# Antibody replacements against a four-helix bundle protein

The target is a four-helix bundle protein from a Bacteroidota bacterium.

Target sequence: MASIRNFKKEVNQLTNEVISDCFIYLDLHPGENRNEVGKIISDTVKIRNEIIEKLNHPKDKENSKLLKKHYKKLAEKLYKEVHLSFERLSEISGRKK

Starting antibody Fv, numbered sequentially along each chain: VH: DVQLQESGPSLVKPSQTLSLTCSVTGDTDGTLLWSWIRKFPGNRLEYMGFVYELGFTFYNPSLKSRISITRDTSKNQYYLDLNSVTTEDTATYYCANNAPKYWGQGTLVTVSA VL: DIVLTQSPATLSVTPGNSVSLSCRASQSISSRLHWYQQKSHESPRLLIKYASMSLSGIPSRFSGSGSGTDFTLSINSVETEDFGMYFCQQGARLHSTFGGGTKLEIK

Computed backbone of the complex, before any changes:
Amino acid sequence: MASIRNFKKEVNQLTNEVISDCFIYLDLHPGENRNEVGKIISDTVKIRNEIIEKLNHPKDKENSKLLKKHYKKLAEKLYKEVHLSFERLSEISGRKK
Amino acid sequence: DVQLQESGPSLVKPSQTLSLTCSVTGDTDGTLLWSWIRKFPGNRLEYMGFVYELGFTFYNPSLKSRISITRDTSKNQYYLDLNSVTTEDTATYYCANNAPKYWGQGTLVTVSA
Amino acid sequence: DIVLTQSPATLSVTPGNSVSLSCRASQSISSRLHWYQQKSHESPRLLIKYASMSLSGIPSRFSGSGSGTDFTLSINSVETEDFGMYFCQQGARLHSTFGGGTKLEIK
Repeated sequence: MASIRNFKKEVNQLTNEVISDCFIYLDLHPGENRNEVGKIISDTVKIRNEIIEKLNHPKDKENSKLLKKHYKKLAEKLYKEVHLSFERLSEISGRKK
Repeated sequence: DVQLQESGPSLVKPSQTLSLTCSVTGDTDGTLLWSWIRKFPGNRLEYMGFVYELGFTFYNPSLKSRISITRDTSKNQYYLDLNSVTTEDTATYYCANNAPKYWGQGTLVTVSA
Repeated sequence: DIVLTQSPATLSVTPGNSVSLSCRASQSISSRLHWYQQKSHESPRLLIKYASMSLSGIPSRFSGSGSGTDFTLSINSVETEDFGMYFCQQGARLHSTFGGGTKLEIK
């Protein structure tokens, strides 16, 4: 359980990378796919908020075994959702090829 | 085109909150980010943060505990609040859109006892 | 934080001559760099975005080049209205940062 603080930093960093790439896409492609890319941004913010909330309020904080499992699941969720978000943006970017 | 105009006090005392308004006119259809930037004496520019059209905010980490950027779409305005100012917050404050592309005229705010 | 270092701090030029302004990033930012001009008592004006993208309404004598960490703003045949401050800005992170600026002045 070395550092919940470091994991929160990673959550923010990875989600900010998705959001930054979305803004760059929108700046480079004015008016194109604005609603779809905006949805990626809002979904990414929602995922970040959900993960941070669960890190701040763990359900079984007195049981170290369940707590470790909980944090592992949150890490897996983070990496999966960030990967999927980048895939969504990449798919949108490739449509006119 | 978008036109932006800052308004607010030119003098603020240390420990008070600096509050500025950006009034926006023109075609805002292409604007995603509503930003504040400041220029210190000596020509150093600092990006302070933004509010995204759908409510997401980002703040410069050096200002995170003191800064708030909010938007009132019904008034075509957005706002900067900077708490607990010191003389080091003396700067010209600009509102700007996007990358930024369009900038306001800038307003000098002096923090002095 | 990504630090942008601009050089030289001051550049003196006779109108009609060409100049190059340098911006160096502390880590790779790909092409996510923007250039601004700011004249005395005026707001900054965006000249070039994404290292080399020209913009409507900006004179063609302004051009940008570079990628990674080294970027250049070039001004061919400097005109008297070009004197002032020039800033680079990285747009690679949500925490955007600016260079310290280069003052372009008459020789």

Every structure and binding effect described here is a computational prediction, not a measurement.

## Trial 1

The heavy-chain Leu33Met + light-chain Arg93Leu mutant looked like a large step backward in predicted affinity from the parent, the best design so far. Leu33, in CDR-H1, had rested against target Phe23, while Arg93, in CDR-L3, only grazed target Ser20. Flexible methionine may have supported the aromatic ring less well, but the variant could not be placed confidently on the target. The starting design remained the parent.

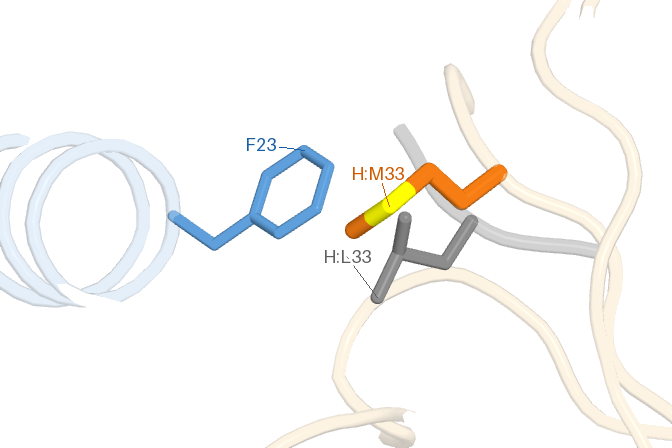
Heavy-chain Leu33Met overlaid on the parent's pose near target Phe23, with the old side chain gray, the new one orange and target residues blue. Here and below, any dashes link polar atoms that lie close in one sampled model; the text goes by what most predictions agree on, which may be fewer bonds.

## Trial 2

Compared with the parent, the binder carrying heavy-chain Leu33Ile + light-chain Tyr50Leu showed a steep predicted loss of affinity and was dropped. Tyr50, in CDR-L2, had lain against target Ile24, Asp27 and Leu28 and hydrogen-bonded to Asp27. Leucine could offer no such side-chain bond, and isoleucine changed the shape facing target Phe23. No reliable pose emerged to show which mattered.

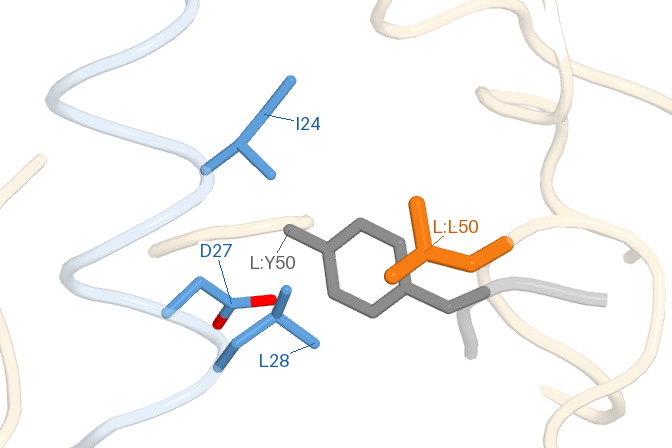
Light-chain Tyr50Leu beside target Ile24, Asp27 and Leu28.

## Trial 3

Once heavy-chain Phe58Ile + light-chain Gly91Lys + light-chain Ala92Val were in the sequence, predicted affinity was much lower, and the parent stayed. Phe58 had made no consistent target contact. In CDR-L3, Gly91 had brushed target Ser20 and Ile24, and Ala92 had formed a backbone hydrogen bond to Ser20. Larger side chains may have distorted this loop, though the variant's placement was too uncertain to tell.

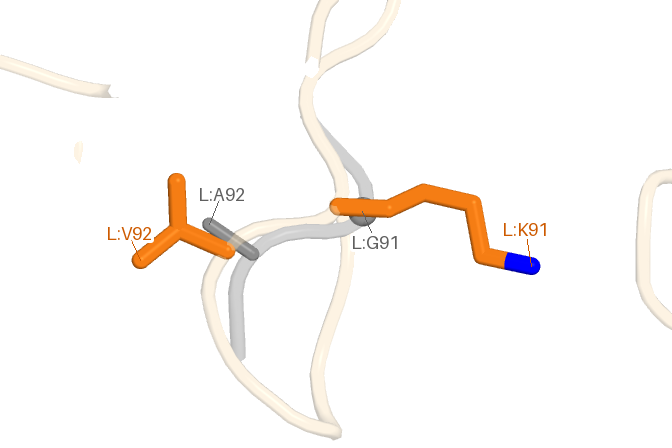
Light-chain Gly91Lys + Ala92Val, with no target residue close enough to draw.

## Trial 4

The heavy-chain Thr31Trp + light-chain Leu94Lys mutant looked like a major setback in the predictions and was discarded. Thr31, in CDR-H1, had made a backbone hydrogen bond to target Arg34. Leu94, in CDR-L3, had nestled among target Asn16, Ile19, Ser20 and Phe23. A charge in that partly hydrophobic patch, or tryptophan's bulk, might explain why no dependable pose was found.

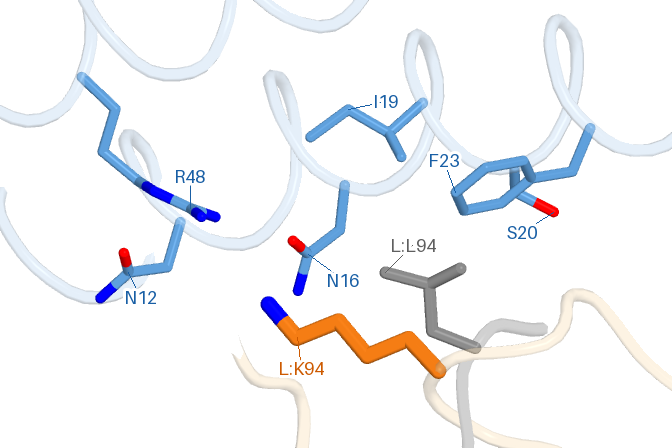
Light-chain Leu94Lys overlaid on the parent's pose near target Asn16, Ile19, Ser20 and Phe23.

## Trial 5

Against the parent, the binder carrying light-chain Tyr50Trp + light-chain Leu94Asn lost much of its predicted affinity and was set aside. Its binding mode was unresolved. Tryptophan was still aromatic but lacked tyrosine's hydroxyl for target Asp27, while polar asparagine was probably a poor partner for target Ile19 and Phe23.

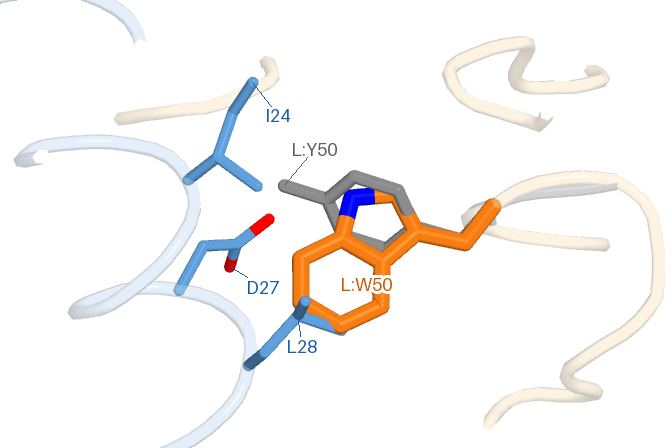
Light-chain Tyr50Trp overlaid on the parent's pose near target Ile24, Asp27 and Leu28.

## Trial 6

With heavy-chain Phe50His + light-chain Tyr50Met + light-chain Leu94Ile in place, expected affinity fell sharply, leaving the parent unchanged. Phe50, in CDR-H2, and Leu94 had both touched target Phe23. Histidine added polarity there, isoleucine shifted a branch point, and methionine gave up the hydroxyl near target Asp27. Any of these could have cost the variant a well-defined pose.

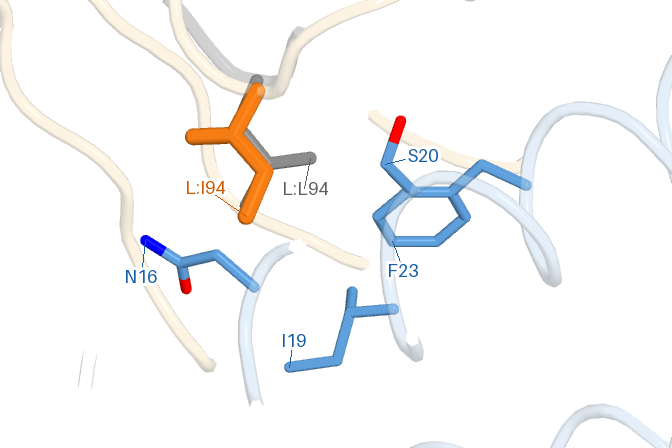
Light-chain Leu94Ile overlaid on the parent's pose near target Asn16, Ile19, Ser20 and Phe23.

## Trial 7

The heavy-chain Tyr52Gly + light-chain Lys49Arg mutant looked far weaker in the predictions and was not kept. Tyr52, in CDR-H2, had covered target Phe23 and Ile41, and framework Lys49 had formed a salt bridge with target Asp27. Arginine preserved the charge, so removing the ring seemed the likelier cause, although no trustworthy pose supported that inference.

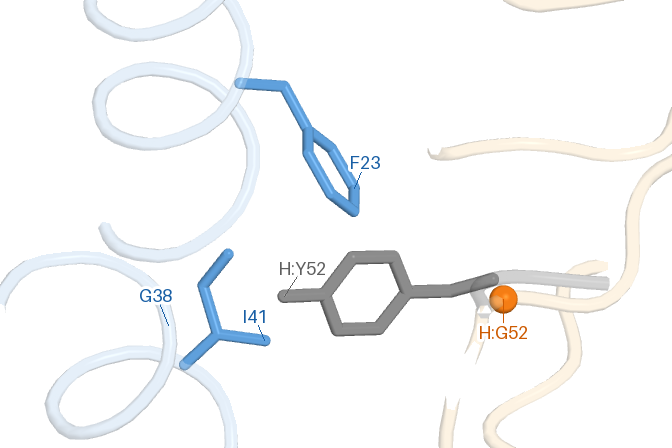
Heavy-chain Tyr52Gly overlaid on the parent's pose near target Phe23, Gly38 and Ile41.

## Trial 8

Relative to the parent, the binder carrying heavy-chain Phe56Arg + light-chain Tyr50Arg showed a large computed drop in affinity and was rejected. Phe56, in CDR-H2, had leaned on target Ile19 and Val45. Both replacements brought charge toward hydrophobic surface. Arg50 might in principle have paired with target Asp27, but no convincing complex was obtained.

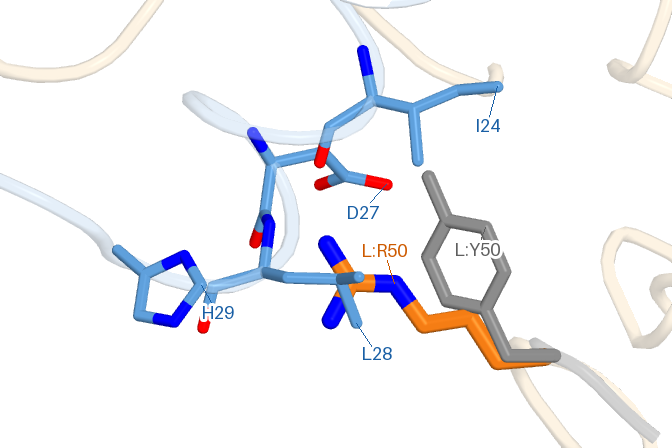
Light-chain Tyr50Arg overlaid on the parent's pose near target Ile24, Asp27, Leu28 and His29.

## Trial 9

Once heavy-chain Phe50Tyr + light-chain Tyr50Met were introduced, predicted affinity was far lower, and the parent stood. One replacement added a hydroxyl near target Phe23, and the other removed the ring and hydroxyl facing target Asp27. The pose was uncertain, and because Tyr50Met had also featured in trial 6, neither result showed whether heavy-chain Phe50 alone could be varied.

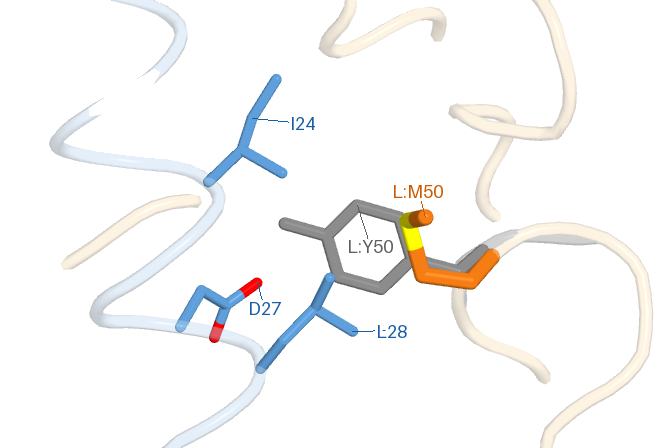
Light-chain Tyr50Met overlaid on the parent's pose near target Ile24, Asp27 and Leu28.

## Trial 10

The heavy-chain Leu33Lys + light-chain Arg32Ser mutant looked like a long step backward in modelled affinity and went no further. Arg32, in CDR-L1, had formed a salt bridge with target Asp21 and lain along Ile24. Serine probably could reach neither, while lysine put a charge where leucine had met target Phe23. The variant's position on the target was unclear.

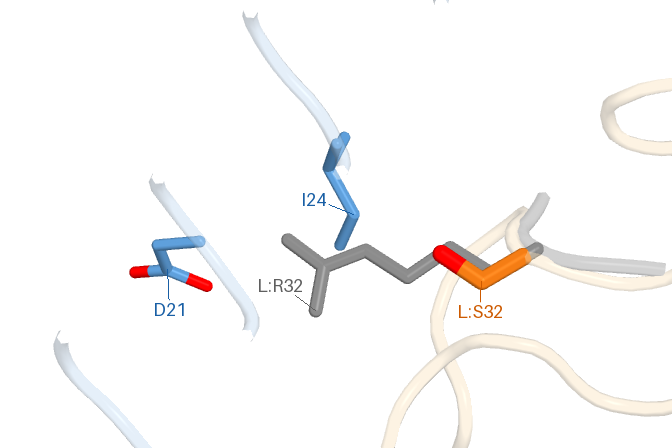
Light-chain Arg32Ser beside target Asp21 and Ile24.

## Trial 11

Compared with the parent, the binder carrying heavy-chain Phe56Leu + light-chain Arg32Glu showed a predicted gain in affinity and became the new parent. Leu56 kept contact with target Val45 but not Ile19. Glu32 still touched target Ile24 but lost the salt bridge to Asp21, and heavy-chain Leu32 lost contact with target Arg34. These losses did not explain the gain, but they suggested that the Asp21 bridge was dispensable.

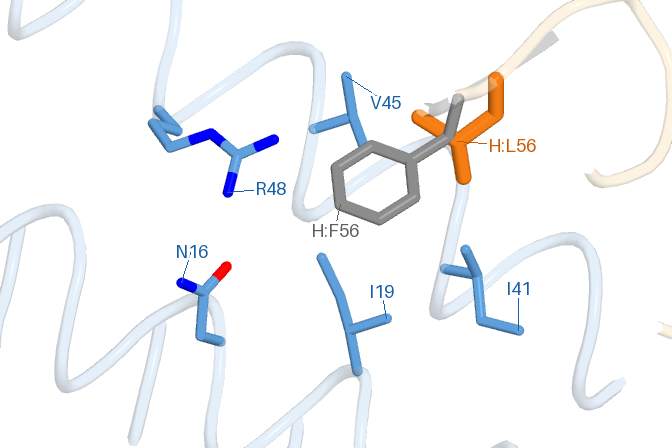
Heavy-chain Phe56Leu near target Asn16, Ile19, Ile41, Val45 and Arg48.

## Trial 12

With heavy-chain Leu33Phe + heavy-chain Leu56Val + light-chain Tyr50Glu in the sequence, predicted affinity was much lower, so the trial 11 design remained the parent. No credible pose was found. Phenylalanine may have crowded target Phe23, valine may have fallen short of target Val45, and glutamate may have repelled target Asp27.

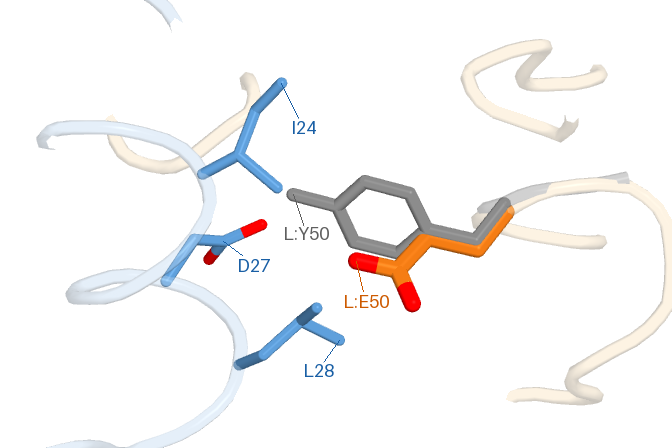
Light-chain Tyr50Glu overlaid on the parent's pose near target Ile24, Asp27 and Leu28.

## Trial 13

The heavy-chain Gly55Ile + light-chain Glu32Lys mutant looked like an improvement in predicted affinity and took over as the parent. Gly55, in CDR-H2, had had no lasting target contact, whereas isoleucine reached target Ser42. Lys32 restored the salt bridge to target Asp21 while still touching Ile24, and heavy-chain Leu56 gained contacts with target Ile19 and Phe23. Added packing and complementary charge may both have helped.

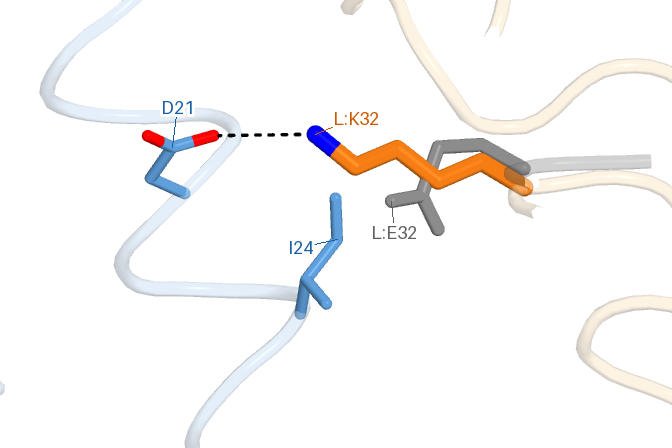
Light-chain Glu32Lys beside target Asp21 and Ile24.

## Trial 14

Against the parent, the binder carrying heavy-chain Asp29Lys + Gly30His + Leu32Val, all in CDR-H1, gained predicted affinity and was carried forward. Lys29 only skimmed target Arg34, losing the backbone hydrogen bond Asp29 had made. Gly30 had barely reached Arg34, but His30 settled against target Pro30 and hydrogen-bonded to the backbone of Gly31. Val32 kept leucine's contact with target Leu26 and added Phe23. Together, the new contacts plausibly outweighed the lost bond.

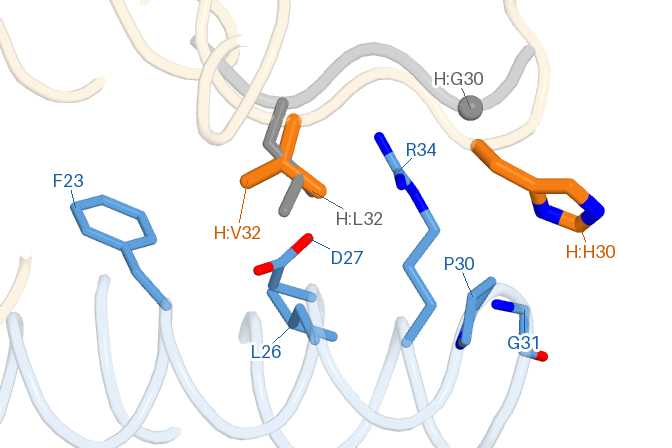
Heavy-chain Leu32Val + Gly30His near target Phe23, Leu26, Asp27, Pro30, Gly31 and Arg34.

## Trial 15

Once heavy-chain Ile55Gln + light-chain Tyr50Gly were in the sequence, expected affinity was far lower, and the parent was retained. Gln55 lost isoleucine's contact with target Ser42. Gly50 merely grazed target Leu28, giving up tyrosine's packing and its hydrogen bond to Asp27. Light-chain Lys49 also lost its salt bridge to Asp27, while heavy-chain Val32 and Leu56 lost target Phe23 and Ile19, respectively.

Heavy-chain Lys29 and Ala99 gained backbone hydrogen bonds to target Arg34 and Asp27, respectively, and heavy-chain His30 now rested on target Gly31. These gains apparently could not compensate.

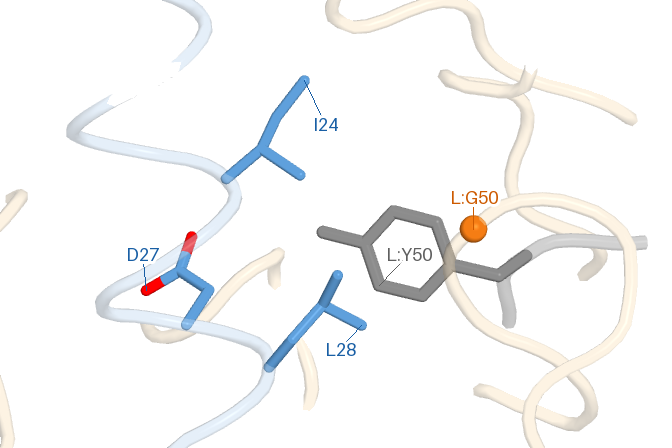
Light-chain Tyr50Gly beside target Ile24, Asp27 and Leu28.

## The resulting design

The trial 14 design was the best overall, with a confidently modelled interface and far better predicted binding than the start. It carried heavy-chain Asp29Lys + Gly30His + Leu32Val + Gly55Ile + Phe56Leu and light-chain Arg32Lys.

Final sequence: VH: DVQLQESGPSLVKPSQTLSLTCSVTGDTKHTVLWSWIRKFPGNRLEYMGFVYELILTFYNPSLKSRISITRDTSKNQYYLDLNSVTTEDTATYYCANNAPKYWGQGTLVTVSA VL: DIVLTQSPATLSVTPGNSVSLSCRASQSISSKLHWYQQKSHESPRLLIKYASMSLSGIPSRFSGSGSGTDFTLSINSVETEDFGMYFCQQGARLHSTFGGGTKLEIK

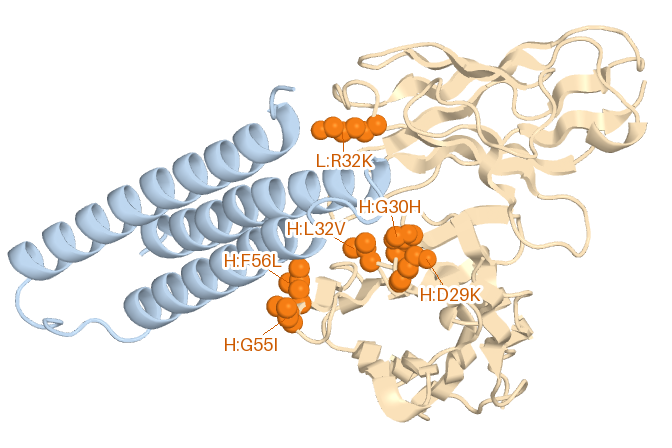
The final complex, with the target pale blue, the binder pale orange and side chains that differ from the start as orange spheres.

## What the target wants from a binder

The predictions favored hydrophobic and aromatic side chains around target Phe23: heavy-chain Val32, Leu33, Phe50, Tyr52 and Leu56, plus light-chain Leu94. At target Ile24, Asp27 and Leu28, they favored light-chain Tyr50, which combined a ring with a hydrogen-bond donor, flanked by Lys49 for charge and Met53 for packing.

The best design also paired light-chain Lys32 with target Asp21 and heavy-chain Glu53 with target Arg34, and kept backbone hydrogen bonds from heavy-chain Thr31 to Arg34 and light-chain Ala92 to target Ser20. Gains accompanied replacing the glycines at heavy-chain 30 and 55 with histidine and isoleucine, which reached target Pro30 and Ser42.

The predictions argued against stripping rings from light-chain Tyr50 or heavy-chain Tyr52, adding charge to hydrophobic patches, or enlarging light-chain Gly91 and Ala92. Every variant that altered heavy-chain Leu33 or Phe50, or light-chain Tyr50 or Leu94, fared much worse, even with similar side chains. Because replacements always came in groups, these preferences remain inferences about any single position.